The target is the alkylated DNA repair dioxygenase AlkB, a member of an enzyme family that removes alkyl damage from DNA bases by oxidation.

Target sequence: MYDLFNPVPDDLDNIPSVNEEVDFSEIKGLQYIPSFITRSEEINLIGAINSEPWLDDLKRRVQHYGYKYDYRARSLNYSMFLGNLPVWVYPILRKIRHRNIIHEDADQLIVNEYLPGQGIANHVDCQPCFGETIFSLSLGSTCVMDFINIETKEVKSILLEPRSLIVMSDEARYKWSHGISGRKSDVYRGKTISRTTRISLTFRKVIFS

The starting design is a 69-residue minibinder that meets it with two helices: MSLEEELRRMQAIARILVRIQQRLRRRALKSEGGEEGEETRAMLRVVSPLLIAVVERVEALQAELRRRQ

The site on the target includes loop residues D3 to F5, E52, P53, L55, K68 and S79 to N84, strand residues H64 and Y65, and helical residues S51, V87, Y90 and R94.

All structures and outcomes here come from model predictions, and none has been measured in an experiment. Each mutant carries one or more swaps in the binder and is compared with the baseline, the best design up to that point.

## Mutant 1: L29V

Problem: What happens when L29V shortens a side chain in helix 1?

Solution: The calculation strongly disfavors it. L29 rests against target L82, but with valine the model cannot place the binder reliably. Valine has less reach and suits helices less well, and either could be responsible.

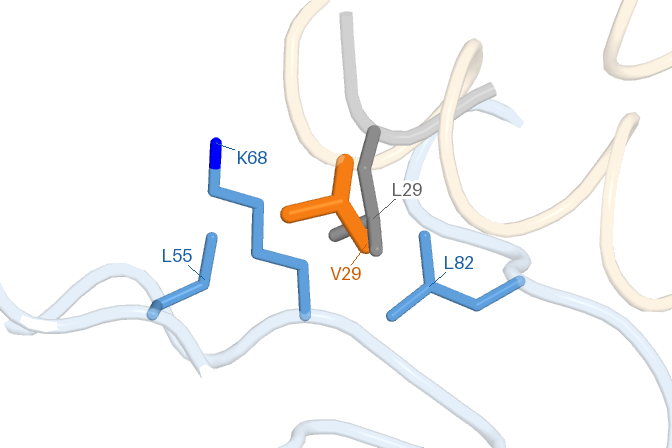
L29V beside target L55, K68 and L82, with the old side chain in gray, the new one in orange and target residues in blue. Dashes in these pictures mark polar contacts in a single prediction; the description keeps to bonds found in a majority of the models.

## Mutant 2: V18I

Problem: What does one more carbon do in helix 1, through V18I?

Solution: Predicted affinity increases. V18 only grazes target L4 and V87, whereas I18 settles against V87. The added carbon probably closes a small hydrophobic gap. This mutant becomes the baseline.

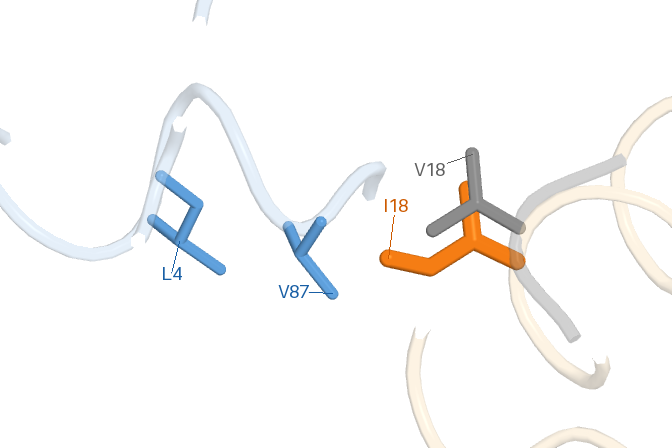
V18I with target L4 and V87.

## Mutant 3: S48D

Problem: How does S48D, a new negative charge in helix 2, fare?

Solution: It is predicted to be advantageous. Both side chains lie against target G83 and N84 and hydrogen bond to the N84 backbone. Aspartate may be the better acceptor there, but the contacts do not explain the gain. In fact, the binder's backbone bond to N84 goes, as do contacts from R26, L44 and I52 to target P53, F81 and N84, respectively. D48 joins I18 in the baseline.

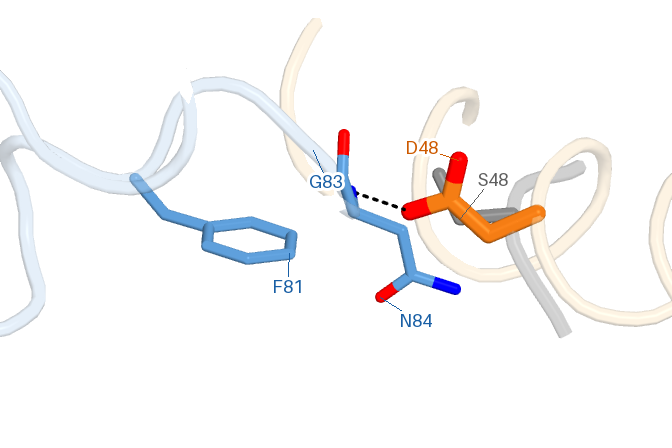
S48D with target F81, G83 and N84.

## Mutant 4: R45L

Problem: What follows when R45L removes a charge from helix 2?

Solution: The swap is predicted to be tolerated, with little change either way. R45 leans on target F81, while leucine hardly reaches it, so this contact seems to contribute little. The baseline keeps R45.

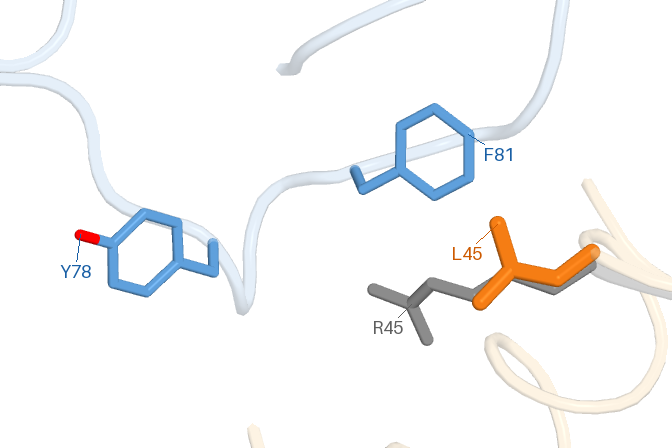
R45L with target Y78 and F81.

## Mutant 5: A28N

Problem: How does helix 1 take the larger, polar side chain of A28N?

Solution: Predicted affinity decreases sharply. A28 just brushes target F81 and L82, and the mutant has no dependable modelled complex. Asparagine may crowd this hydrophobic spot or weaken the helix, so even a residue with little contact can be hard to replace.

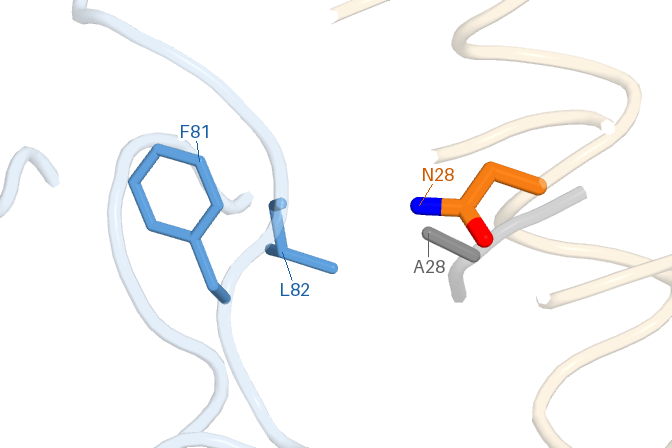
A28N with target F81 and L82.

## Mutant 6: R26K, L29R, L44E

Problem: What is the effect of R26K and L29R in helix 1, together with L44E in helix 2?

Solution: The trio is predicted to be severely damaging. In the baseline, R26 skims target P53, L29 meets K68 and L82, and L44 covers L82 and G83. The mutant's placement is uncertain. Putting charges on both sides of hydrophobic L82 is a plausible cause, though no swap is tested alone.

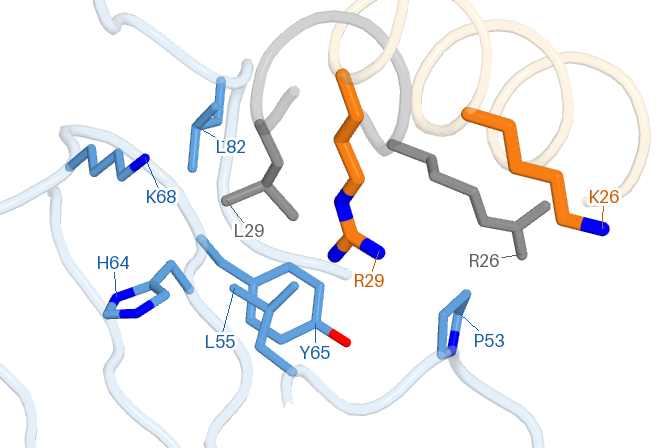
L29R and R26K with target P53, L55, H64, Y65, K68 and L82.

## Mutant 7: I18L, L44Q, E59I

Problem: What comes of I18L in helix 1 with L44Q and E59I in helix 2?

Solution: The calculation disfavors the set by a wide margin. L18 only grazes target F5 and V87, loosening the fit I18 had with V87. Q44 trades contact with target L82 and G83 for a hydrogen bond to the L82 backbone. I59 touches target Y2 but gives up the salt bridge to R94.

Binder R41, R45 and D48 also lose contacts along the target's S79 to G83 stretch. These losses appear to outweigh new contacts from R26 to target P53 and from A28 to target L82.

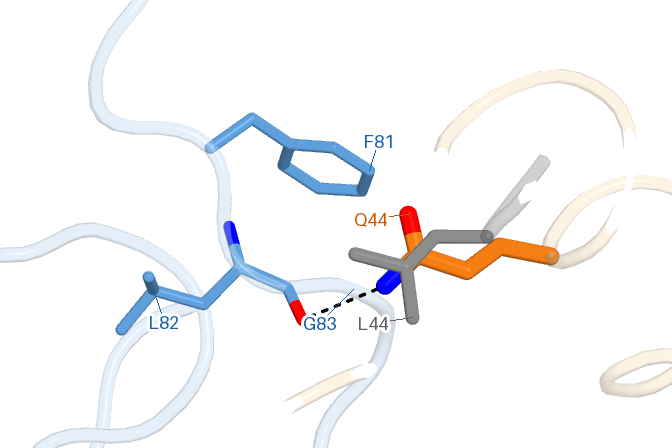
L44Q with target F81, L82 and G83.

## Mutant 8: V54T

Problem: Does it matter if V54T exchanges a methyl for a hydroxyl in helix 2?

Solution: Yes, predicted affinity decreases. Neither residue keeps up a contact with the target, so the interface offers no explanation. Threonine may disturb the binder's own packing.

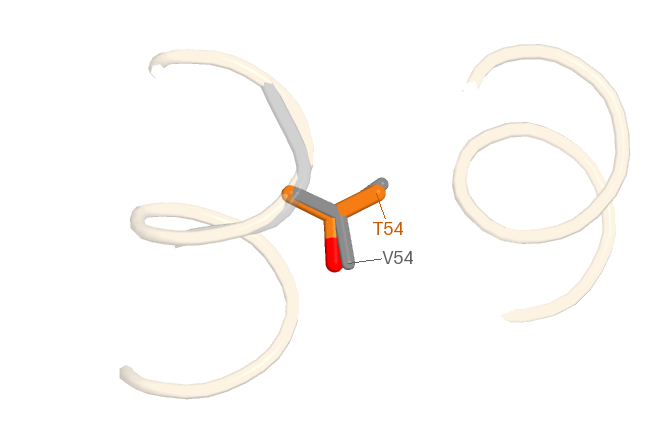
V54T, with no target residue close enough to be drawn.

## Mutant 9: R15M, L44S, D48E

Problem: How do R15M in helix 1 and L44S and D48E in helix 2 perform together?

Solution: They are heavily disfavored by the calculation, which finds no trustworthy arrangement for the complex. Baseline R15 forms a salt bridge with target D3 and lies along F5, and methionine cannot supply that charge. Serine offers target L82 less surface than L44 does, and glutamate may overshoot the N84 backbone that D48 bonds to. Any of these could contribute.

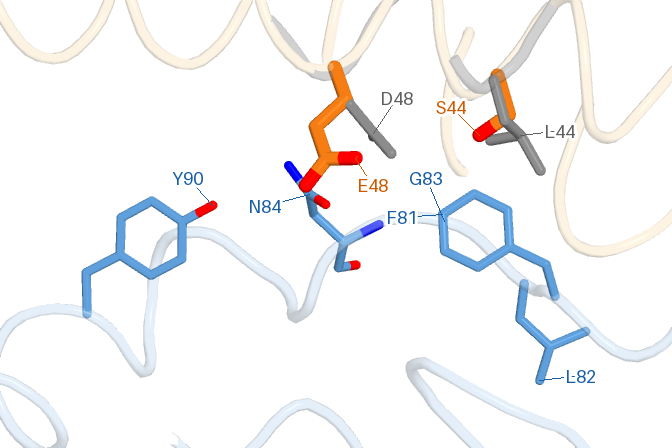
D48E and L44S laid onto the earlier design's pose, with target F81, L82, G83, N84 and Y90.

## Mutant 10: R15V

Problem: What does R15V do by itself in helix 1?

Solution: It is predicted to be very damaging. The model no longer settles on a docked position. Valine has neither the charge to pair with target D3 nor arginine's long reach toward F5, which suggests that R15 helps anchor this end of the interface.

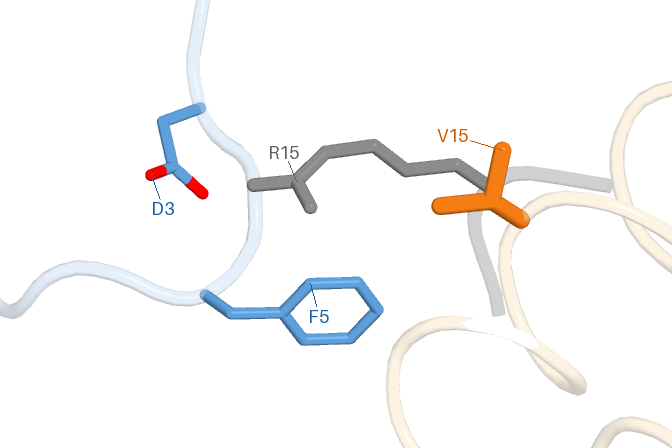
R15V with target D3 and F5.

## Mutant 11: R25K

Problem: Can lysine stand in for arginine in helix 1, as R25K?

Solution: Predicted affinity decreases steeply. R25 forms a salt bridge with target E52 and nestles against Y65 and L82, while the lysine version cannot be docked with confidence. Charge alone seems insufficient. Arginine's flat guanidinium group probably matters because it can hydrogen bond in several directions while lying against other side chains.

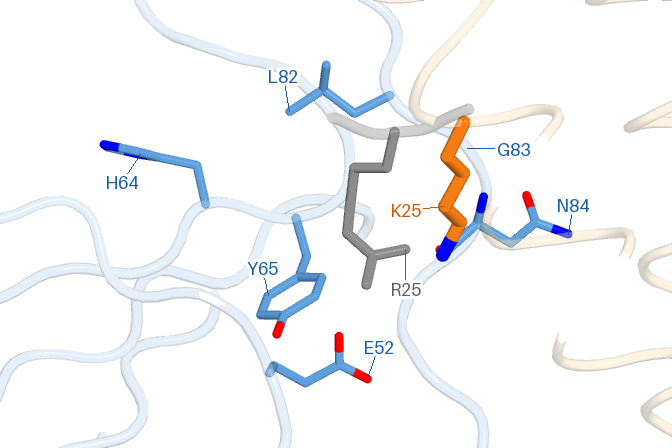
R25K with target E52, H64, Y65, L82, G83 and N84.

## Mutant 12: R26E

Problem: What happens when R26E reverses a charge in helix 1?

Solution: The calculation is essentially indifferent. E26 sits against target P53, which R26 only skims. Proline offers no charged partner, which may be why either sign is acceptable. The baseline is unchanged.

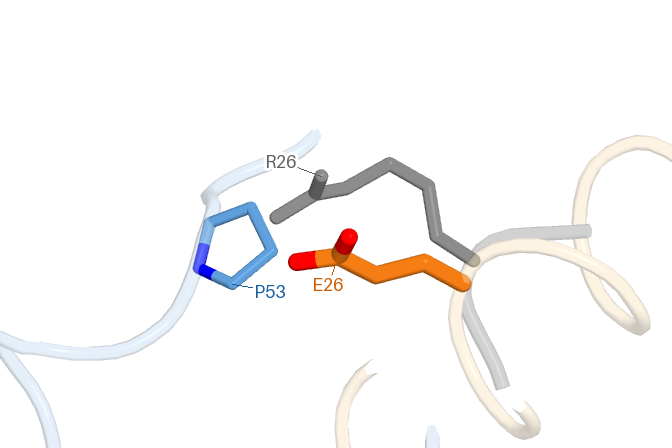
R26E with target P53.

## Mutant 13: A14Q

Problem: What does the longer, polar side chain of A14Q do in helix 1?

Solution: Predicted affinity stays about level. Position 14 loses its contact with target F5, as do binder Q11 and R15. Meanwhile, R45 gains contact and a hydrogen bond with target Y78, which may compensate. The swap is not carried forward.

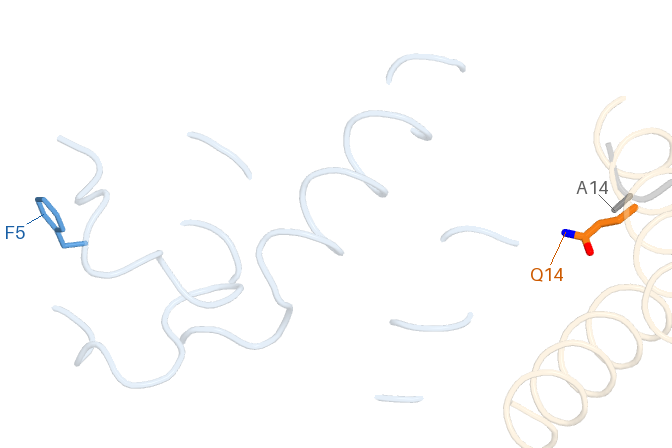
A14Q with target F5.

## Mutant 14: Q11N, L51Q, I52F

Problem: How does Q11N in helix 1 combine with L51Q and I52F in helix 2?

Solution: The combination is predicted to be damaging. N11 largely withdraws from target F5. Q51 hydrogen bonds to target N84 and Y90 but abandons the V87 contact of L51, while F52 meets target Y90 as I52 did. Elsewhere, Q22 no longer rests against target E52, R26 closes on target P53, and D48 gains a backbone bond to target N84. The new hydrogen bonds may not repay the lost hydrophobic contact.

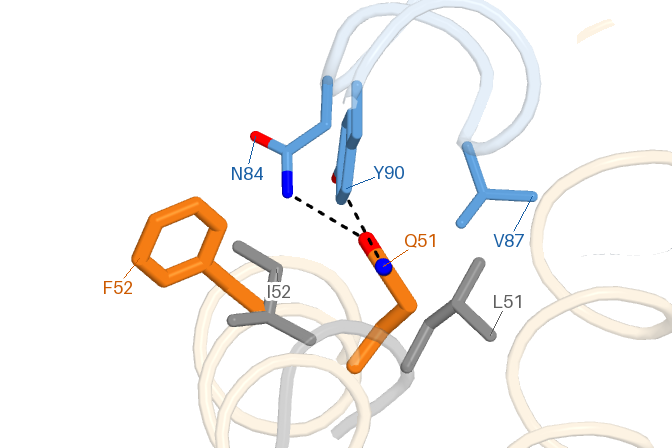
L51Q and I52F with target N84, V87 and Y90.

## Mutant 15: I18T, R41K, R45I

Problem: What results from I18T in helix 1 plus R41K and R45I in helix 2?

Solution: Predicted affinity decreases greatly, and the modelled complex is unreliable. Threonine puts a hydroxyl where I18 meets target V87. Lysine may not reproduce the way R41 bonds to the target's S79 backbone and lies across S79 and F81. R45 also touches F81, but it tolerated leucine, so the other two swaps are likelier suspects.

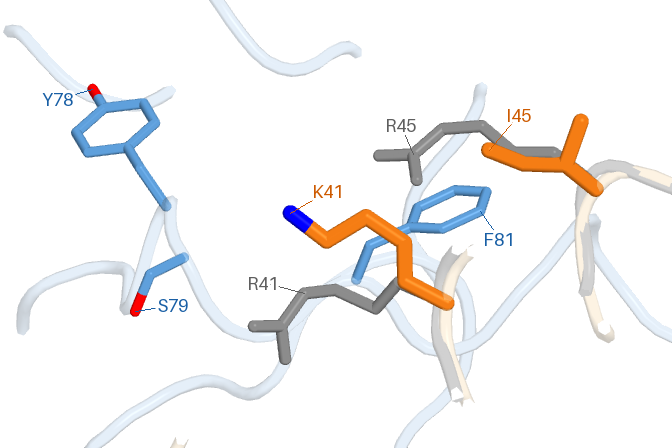
R41K and R45I with target Y78, S79 and F81.

## Mutant 16: Q22R, R26M, I52L

Problem: What do Q22R and R26M in helix 1 do alongside I52L in helix 2?

Solution: The calculation favors them. Where Q22 hydrogen bonds to target E52, R22 forms a salt bridge and also reaches P53. M26 lies more firmly against P53 than R26 did, and L52 preserves the contact with target Y90. Binder R25 gains a hydrogen bond to the target's H64 backbone.

A positive charge by the glutamate and a nonpolar chain over the proline make chemical sense, but the credit cannot be divided. All three swaps enter the baseline.

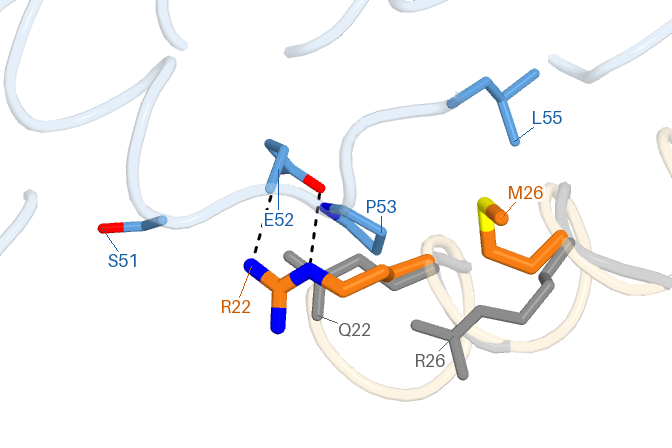
Q22R and R26M with target S51, E52, P53 and L55.

## Mutant 17: R25W, L29Y, Q62M

Problem: How do R25W and L29Y in helix 1 fare with Q62M in helix 2?

Solution: The set is predicted to be highly damaging. W25 touches target Y65 and P86 and bonds to the L82 backbone, but forfeits the E52 salt bridge and H64 backbone bond. Y29 retains the leucine's contacts with target L55, H64, K68 and L82 and adds a hydrogen bond to D57. M62 meets target L4, where Q62 only brushed F5.

Binder Q11, V55 and V58 also pick up target L4, while L44 loses target L82 and R45 loses target F81. R15 loses its salt bridge to target D3 as well. The new contacts apparently cannot replace the charge pairs.

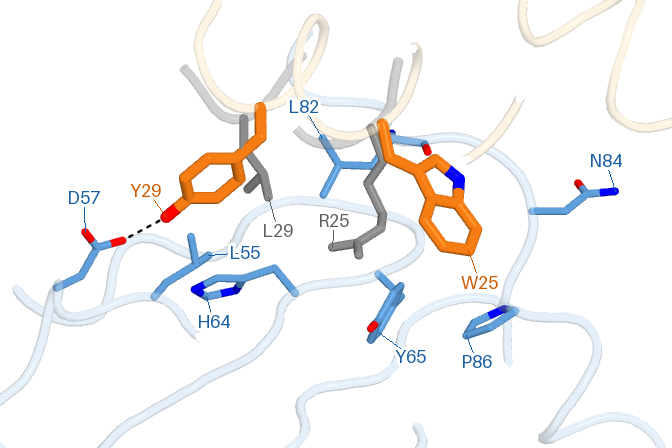
L29Y and R25W with target L55, D57, H64, Y65, L82, N84 and P86.

## Mutant 18: R15N, L44Y, V58Q

Problem: What is the outcome of R15N in helix 1 with L44Y and V58Q in helix 2?

Solution: Predicted affinity decreases. Y44 keeps the contacts with target L82 and G83, adds F81 and bonds to the L82 backbone, while R22 draws closer to target E52. However, N15 and Q58 lose hold of the target, binder Q11 and A14 leave target F5, and R45 leaves target F81. Releasing target D3 and F5 probably costs more than the tyrosine gains.

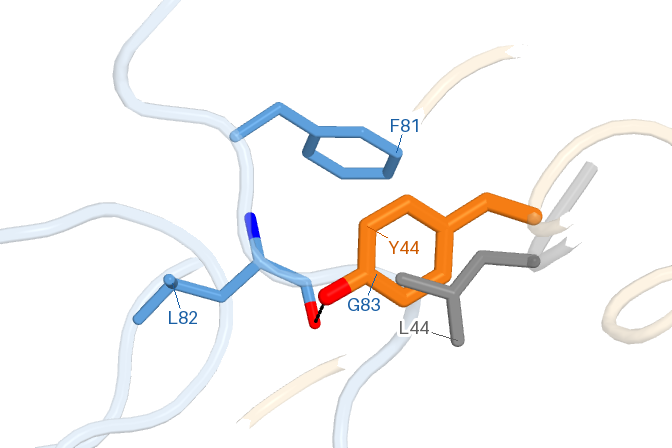
L44Y with target F81, L82 and G83.

## What this target wants

The best design is mutant 16, which carries V18I, Q22R, R26M, S48D and I52L. The calculation favors it far above the start and is confident in its interface.

Final sequence: MSLEEELRRMQAIARILIRIQRRLRMRALKSEGGEEGEETRAMLRVVDPLLLAVVERVEALQAELRRRQ

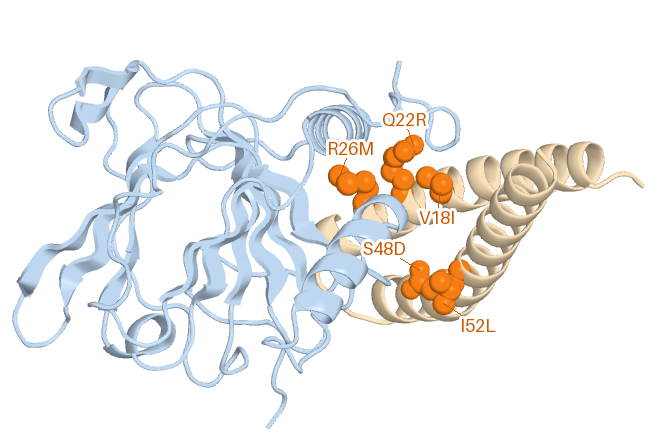
The final complex, with the target in pale blue, the binder in pale orange and side chains that differ from the start as orange spheres.

The predictions favor arginine at binder positions 15 and 25, paired with target D3 and E52. R22 and M26, beside target E52 and P53, are favored as a group with L52. Binder R41 at the target's S79 backbone and E59 at target R94 look worth keeping, though neither is tested alone.

They also favor well-fitted hydrophobic side chains: I18, L51 and V55 against target V87, L29 and L44 around target L82, L52 against target Y90, and V58 by target F5. At binder position 48, aspartate is preferred to serine beside the N84 backbone. Positions 14, 26 and 45 appear more forgiving.

The calculations argue against shortening L29, replacing R15 or R25, putting asparagine at 28 or threonine at 54, and trading hydrophobic contacts or salt bridges for extra hydrogen bonds. Even a conservative swap can be predicted to do great damage here, so shape deserves as much attention as charge.